Scientist: A tyrosine sits beside an arginine on a helix of our target, an MmcQ/YjbR family DNA-binding protein from Micromonosporaceae. What does such a surface ask of a 71-residue minibinder?

The target sequence is: MVSPETVSSIALSLPGAHQSAHFDVTDFRVSNKIFCTLPKPGVMGMRIDVAEQAALISEDPATFSAPDNRYGQSGWTFVELATVDPAQLRELITDAWRRLASKKLQAELDEAAAS

The starting binder is: SKEDERFLFIMIATEFLDLVDEKKEGATAENPTGVTKAEVRDFLREAAKMLKSPKLQRMMREFVVDFLASQ

Folding the sequences together gives this model.
Amino acid sequence: MVSPETVSSIALSLPGAHQSAHFDVTDFRVSNKIFCTLPKPGVMGMRIDVAEQAALISEDPATFSAPDNRYGQSGWTFVELATVDPAQLRELITDAWRRLASKKLQAELDEAAAS
Amino acid sequence: SKEDERFLFIMIATEFLDLVDEKKEGATAENPTGVTKAEVRDFLREAAKMLKSPKLQRMMREFVVDFLASQ
Repeated sequence: MVSPETVSSIALSLPGAHQSAHFDVTDFRVSNKIFCTLPKPGVMGMRIDVAEQAALISEDPATFSAPDNRYGQSGWTFVELATVDPAQLRELITDAWRRLASKKLQAELDEAAAS
Repeated sequence: SKEDERFLFIMIATEFLDLVDEKKEGATAENPTGVTKAEVRDFLREAAKMLKSPKLQRMMREFVVDFLASQ
């Protein structure tokens, strides 16, 4: 089980990340691009590579699902916080951030991990 | 439901931000985002088809306009 506070802690630990909201939905952004959201209690939303999304849903359909629309087809994925493995979630959030973050910001993360 | 409509709004808004990022290579001093007025109009028309609520349609238009003005 992962709390929304844990999601926020993971997301905000990433270089250049900040919290915002649209219509009472919390989101997390880097360079003003959303890498994950908390759209409702117990659920996180994020974009995942389409091949990885399919594998996650196939292997753990209780934890991972996609909206039944073109956004799900493009990689938007719902994550059930009650059942997700915390280490797996940290990796997924970091990967989502990495797809949007500048090379400078990525280097900041890699450099911080080295010290 | 209200939560489903809110999430749909966030996904559409994210798509708009992706569009702006993709077009940024065509940006100029007169158009720092690189997105044309026709592209914005087409985006908002398609968004309105998905957002059934007039309130959400208006909010999406305001989001787009406010974002472009902040650039």

Colleague: All the structures are computed, and each outcome comes from comparing predicted interfaces, with nothing measured.

Scientist: On the binder's first helix, would Leu17 to Glu tighten or loosen the grip on the target?

Colleague: Tighten it, by prediction, so this variant becomes the current lead. The starting binder cannot be placed reliably, leaving no old contacts to compare. Glu17 only brushes the target's Arg29, Asn32, Lys33 and Ile34. An acid may suit those positive neighbours better than leucine does.

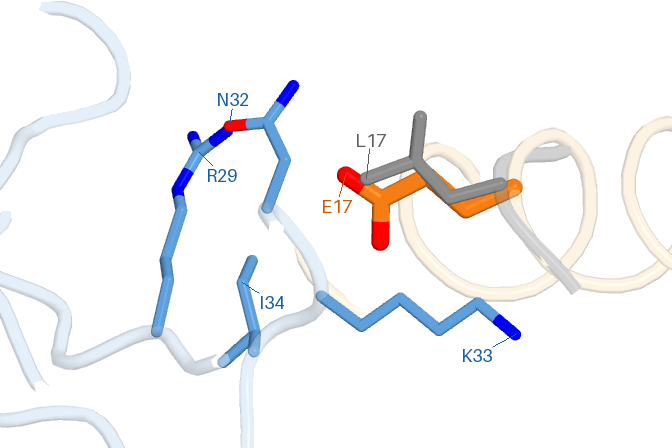
Binder Leu17 to Glu, with the old side chain gray, the new one orange, and target Arg29, Asn32, Lys33 and Ile34 blue. Throughout, dashed lines are the polar contacts of just the one model drawn; the text counts only contacts that most of the models share.

Scientist: On the same helix, is binding stronger or weaker with Ile10 to His?

Colleague: Neither; it is predicted to be about equal, and the current lead stays. Isoleucine rests against target His22, Val25, Ile34 and Thr37. Histidine keeps the first two and hydrogen-bonds to target Asp27, so the new bond may just offset the lost packing.

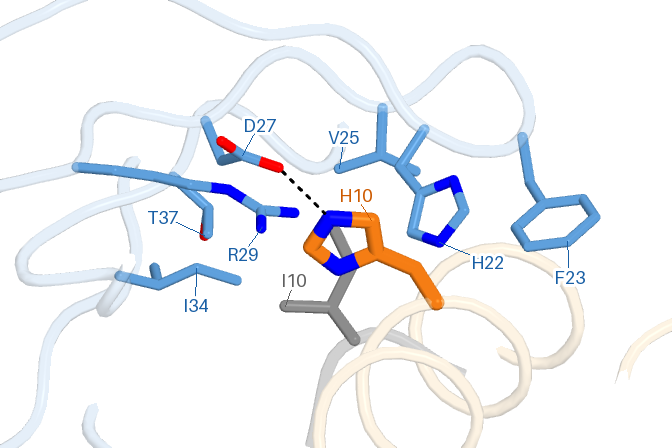
Binder Ile10 to His, with target His22, Val25, Asp27, Ile34 and Thr37.

Scientist: Does the binder bind better with Phe9 to Leu on its first helix and Met59 to Gln on its third?

Colleague: Yes, better in the predictions, and both enter the current lead. Position 9 switches from target His22 to Phe23, while position 59 nearly lets go of Phe23. Binder Ala13 and Phe63 also gain contact with that ring. Neither replacement can be credited alone.

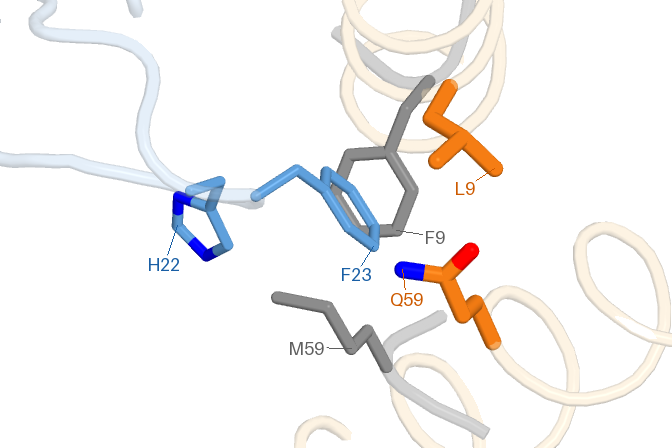
Binder Phe9 to Leu and Met59 to Gln, with target His22 and Phe23.

Scientist: Would Phe7 to Ile, on the first helix, tighten or loosen the grip?

Colleague: Tighten it, as modelled, and Ile7 is carried forward. Phenylalanine contacts target Thr37, Pro39, Gly45, Trp76 and Phe78, whereas isoleucine keeps only Pro39 and Phe78. Lost contacts do not explain a gain, though the smaller side chain may let the helix sit more comfortably.

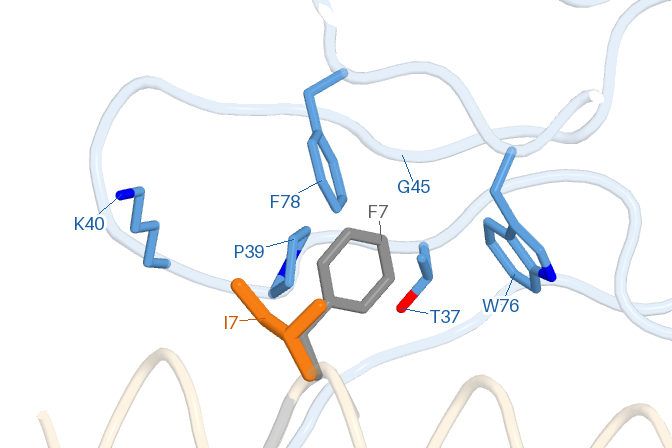
Binder Phe7 to Ile, with target Thr37, Pro39, Gly45, Trp76 and Phe78.

Scientist: Pick the word for binding with Glu15 to Leu, further along that helix: stronger or weaker?

Colleague: Far weaker, by prediction, so Glu15 stays. The glutamate forms a salt bridge with target Arg70, and both hydrogen-bonds to and lies against target Tyr71. Leucine can make neither polar interaction, and the binder no longer has a dependable placement.

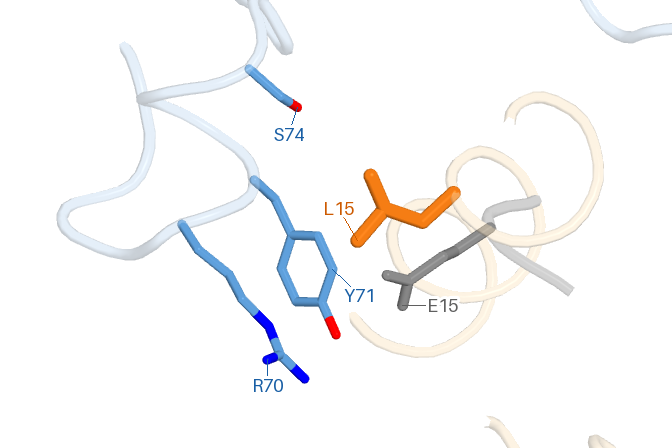
Binder Glu15 to Leu, with target Arg70, Tyr71 and Ser74.

Scientist: Does it bind better with Met11 to Val, in the middle of the first helix?

Colleague: No, predicted binding is far worse, and Met11 remains. Methionine reaches target Pro67, Tyr71 and Trp76. The shorter valine misses Pro67, and binder Glu15 loses its bonds to target Arg70 and Tyr71, pairing with Arg47 instead. Shortening this side chain seems to disturb its neighbours too.

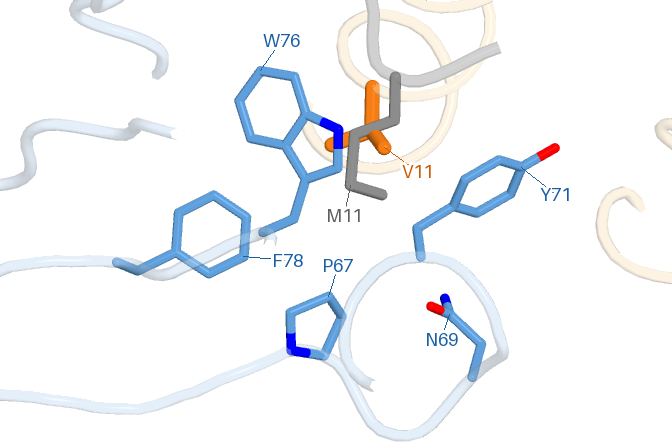
Binder Met11 to Val, with target Pro67, Tyr71, Trp76 and Phe78.

Scientist: Would Gln59 to Ala, on the third helix, tighten or loosen the grip?

Colleague: Neither, likely; the predictions are similar, so the current lead keeps Gln59. Both residues merely graze target Phe23, which suggests that the glutamine side chain contributes little directly.

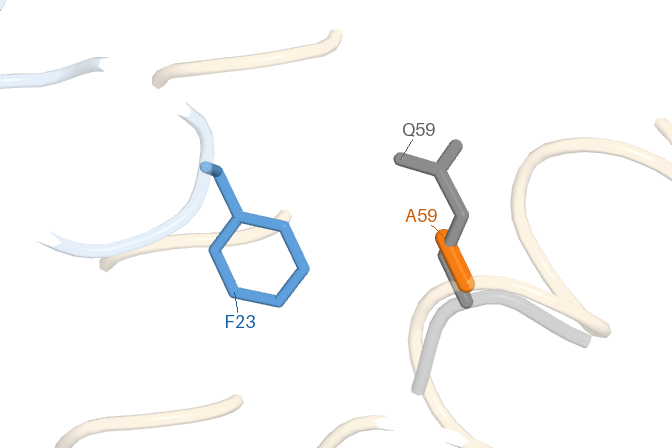
Binder Gln59 to Ala, with target Phe23.

Scientist: Back on the first helix, is the Glu15 to Gly variant's binding stronger or weaker?

Colleague: Weaker, as computed, and it is set aside. Glycine gives up the links to target Arg70 and Tyr71 and makes no lasting contact of its own. Its flexibility may also unsettle the helix.

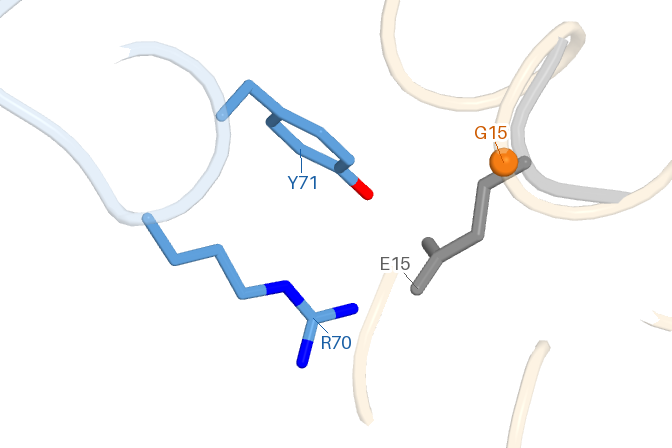
Binder Glu15 to Gly, with target Arg70 and Tyr71.

Scientist: Does the binder hold the target better with Met11 to Trp?

Colleague: No, far worse by prediction, so methionine stays. Tryptophan keeps the contacts with target Pro67, Tyr71 and Trp76 and adds Phe78, so contacts alone do not explain the drop. Perhaps a bulky, rigid ring cannot settle among those residues as a flexible chain can.

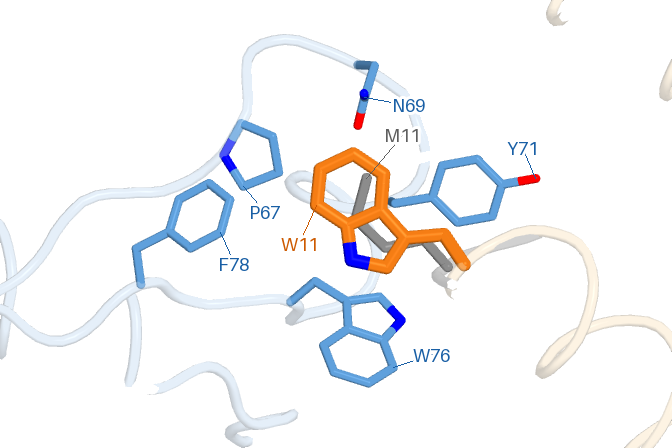
Binder Met11 to Trp, with target Pro67, Tyr71, Trp76 and Phe78.

Scientist: Next door, would Ile12 to Phe tighten or loosen the grip?

Colleague: Loosen it greatly, the predictions say, and Ile12 is retained. Either residue lies against target Tyr71, but with phenylalanine, Met50 on the binder's second helix loses its contact with that tyrosine. Crowding by the larger ring is a plausible cause.

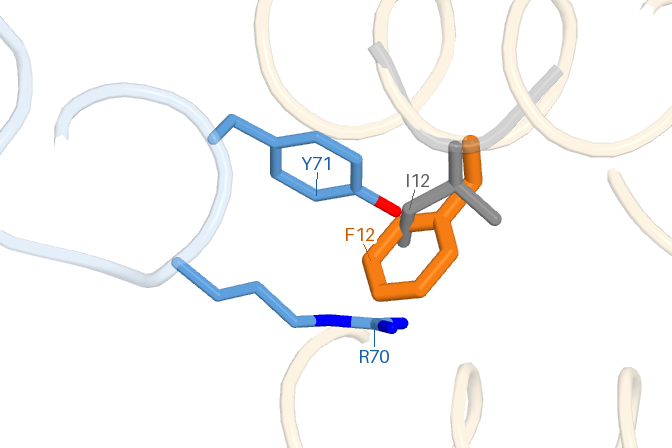
Binder Ile12 to Phe, with target Arg70 and Tyr71.

Scientist: Take Ile10 to His on the current lead: stronger binding or weaker?

Colleague: Stronger, as modelled, and His10 is carried forward. Here isoleucine contacts only target His22 and Val25; histidine keeps both and adds the hydrogen bond to Asp27. Binder Ile7, Leu8 and Met11 also gain contacts with target Lys40, Tyr71 and Phe78, respectively. The same replacement may be neutral in the earlier background because isoleucine has more packing to lose there.

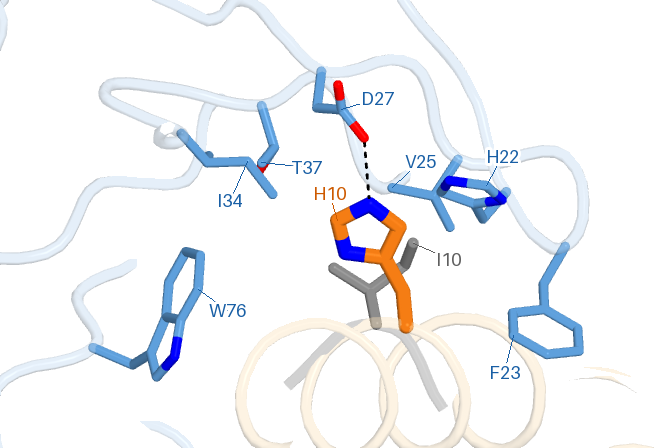
Binder Ile10 to His, with target His22, Phe23, Val25 and Asp27.

Scientist: Does it bind better with Ile12 to Val and Gln59 to Met together?

Colleague: No, predicted binding is about the same, and neither is kept. Valine touches target Tyr71 as isoleucine does, while methionine settles against target Phe23, which glutamine hardly reaches. Both replacements may be mild, or their effects may cancel.

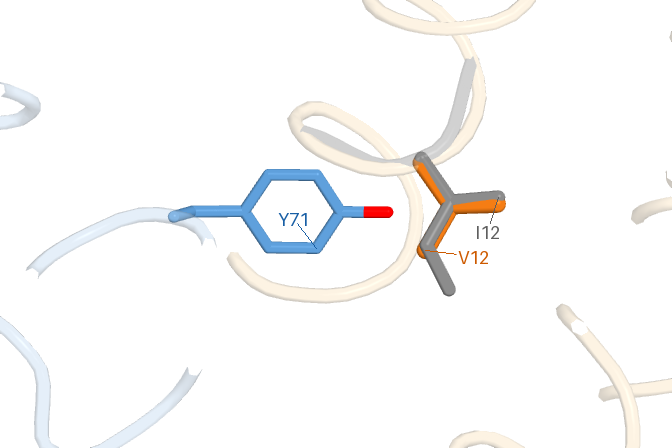
Binder Ile12 to Val, with target Tyr71.

Scientist: Would Thr14 to Tyr with Glu15 to Ile, both on the first helix, tighten or loosen the grip?

Colleague: Loosen it sharply, by prediction, so the current lead stands. Tyr14 keeps threonine's contacts with target Ile34 and Trp76 and adds Lys33. Ile15 still touches target Tyr71 but lacks the hydrogen bond and the bridge to Arg70. Binder Asp18 also loses its salt bridge with target Arg47. Removing Glu15 is costly by itself, so the share due to Tyr14 is unknown.

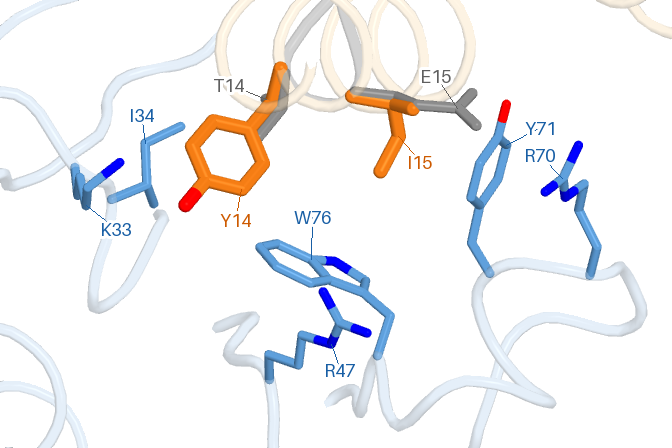
Binder Thr14 to Tyr and Glu15 to Ile, with target Lys33, Ile34, Arg47, Arg70, Tyr71 and Trp76.

Scientist: Stronger or weaker with Arg6 to Met, early in the first helix, plus Gln59 to Trp?

Colleague: Neither; computed binding is about equal, and the pair is left out. Arg6 skims the target's Phe23, Asp24 and Val25, while methionine rests on Phe23. Trp59, despite its size, hardly meets that ring, just like glutamine. Both positions appear peripheral.

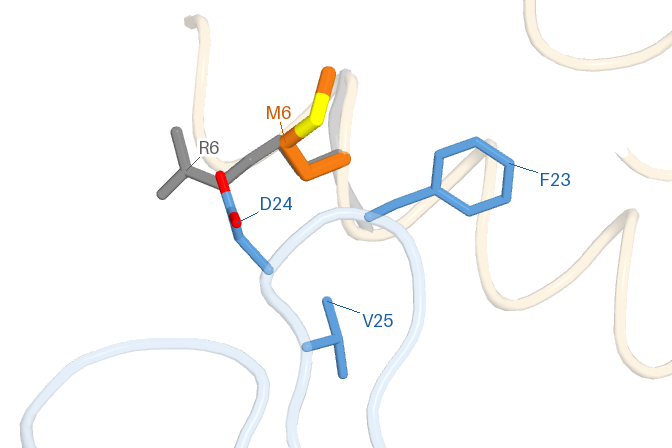
Binder Arg6 to Met, with target Phe23, Asp24 and Val25.

Scientist: Does it bind better with Glu3 to Asp on the first helix and Phe63 to Asn on the third?

Colleague: No, about the same in the predictions, so the current lead is unchanged. Either acid at position 3 lies against target Lys40. Phe63 leans on target His22 and Phe23, while asparagine keeps Phe23 and hydrogen-bonds to His22, possibly an even trade.

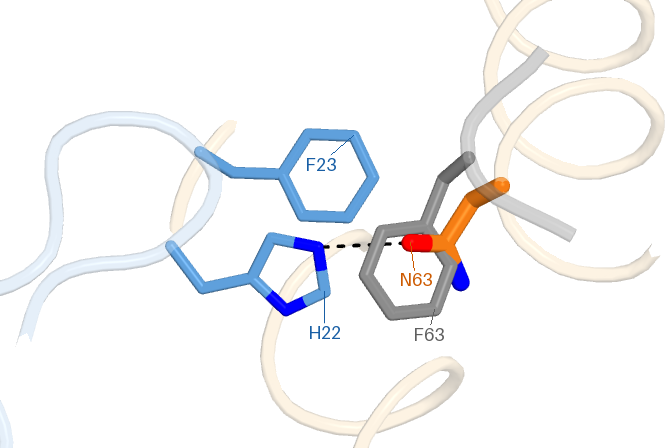
Binder Phe63 to Asn, with target His22 and Phe23.

Scientist: Would Glu3 to Tyr with Met11 to Val tighten or loosen the grip?

Colleague: Loosen it a great deal, as modelled, and neither is adopted. Tyr3 adds target Pro41 to the Lys40 contact, but Val11 loses target Pro67 and Phe78. Binder His10 also loses its bond to target Asp27, and binder Glu15 its bridge to target Arg70. Since valine alone does similar harm, it is the likelier cause.

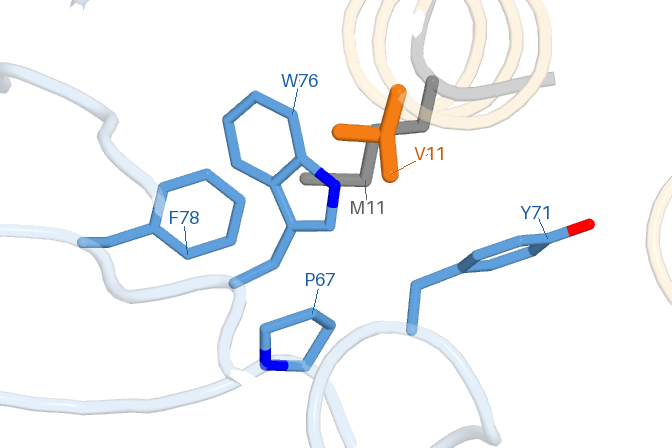
Binder Met11 to Val, with target Pro67, Tyr71, Trp76 and Phe78.

Scientist: Which word fits the Glu15 to Lys variant's binding: stronger or weaker?

Colleague: Weaker, by prediction, so glutamate stays. Lysine still lies along target Tyr71, but loses the hydrogen bond and cannot pair with the positive Arg70. Binder Glu46 picks up that arginine, apparently without making up the loss.

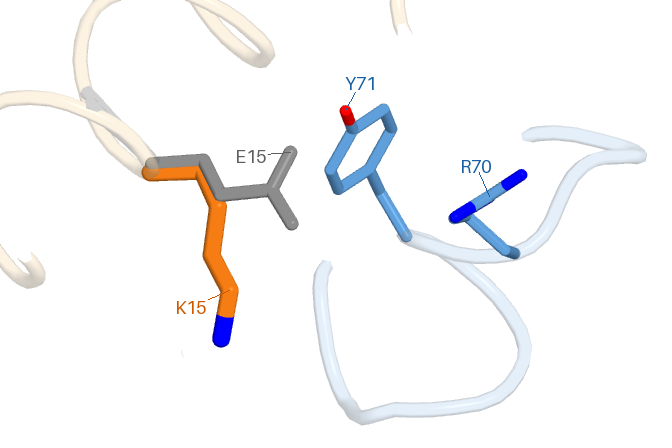
Binder Glu15 to Lys, with target Arg70 and Tyr71.

Scientist: Does the binder bind better with Ile7 to Tyr?

Colleague: No, it is expected to bind worse, and Ile7 stays. Tyrosine keeps target Pro39 and Phe78 but loses Lys40. Binder Leu8 and Met11 also lose touch with target Tyr71 and Phe78, respectively, despite new salt bridges elsewhere. As with phenylalanine, an aromatic ring here seems too bulky.

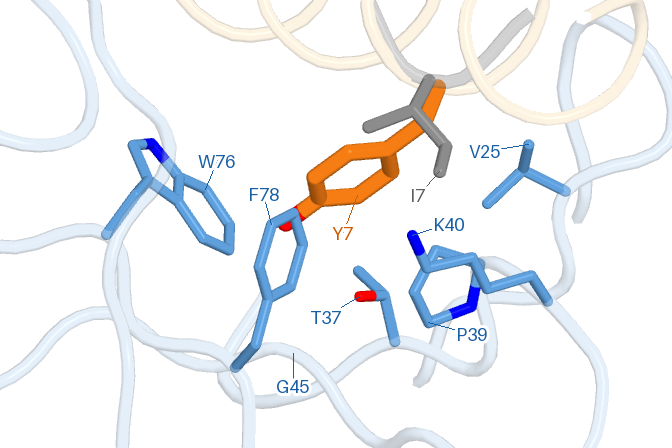
Binder Ile7 to Tyr, with target Pro39, Lys40, Trp76 and Phe78.

Scientist: Which variant ranks highest overall?

Colleague: The one combining Phe7 to Ile, Phe9 to Leu, Ile10 to His, Leu17 to Glu and Met59 to Gln. Its predicted binding is far better than the start's, and its interface is modelled with confidence.

Its sequence is: SKEDERILLHMIATEFEDLVDEKKEGATAENPTGVTKAEVRDFLREAAKMLKSPKLQRQMREFVVDFLASQ

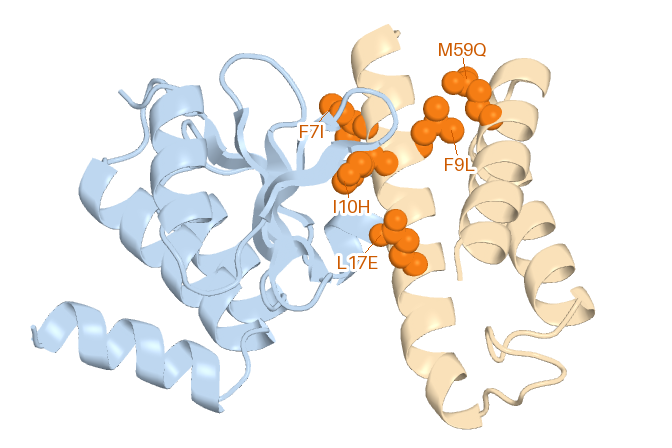
The whole final complex, with the target pale blue, the binder pale orange, and side chains that differ from the start as orange spheres.

Scientist: So what does this target want from a binder?

Colleague: The predictions favor one helix carrying most of the interface, with nonpolar side chains of moderate size at its centre. They favor a flexible methionine at binder position 11, among target Pro67, Tyr71, Trp76 and Phe78. Beside it, they prefer branched aliphatic residues at 7, against target Pro39 and Phe78, and at 12, against target Tyr71.

Around that centre, they favor matched polar partners: glutamate at 15 for target Arg70 and Tyr71, histidine at 10 for target Asp27, and glutamate at 17, which in the final complex bonds to target His22 and Arg29. Binder Asp18 and Asp21 pair with target Arg47 and Lys33, though no variant tests them. Binder Leu9, Met60 and Phe63 gather around target Phe23. Positions 3, 6, 59 and 63 appear more tolerant, mostly on the evidence of paired replacements.

The predictions argue against giving up the binder's Glu15, shortening Met11 to valine, or putting aromatic rings at 7, 11 or 12, even when a ring touches more of the target.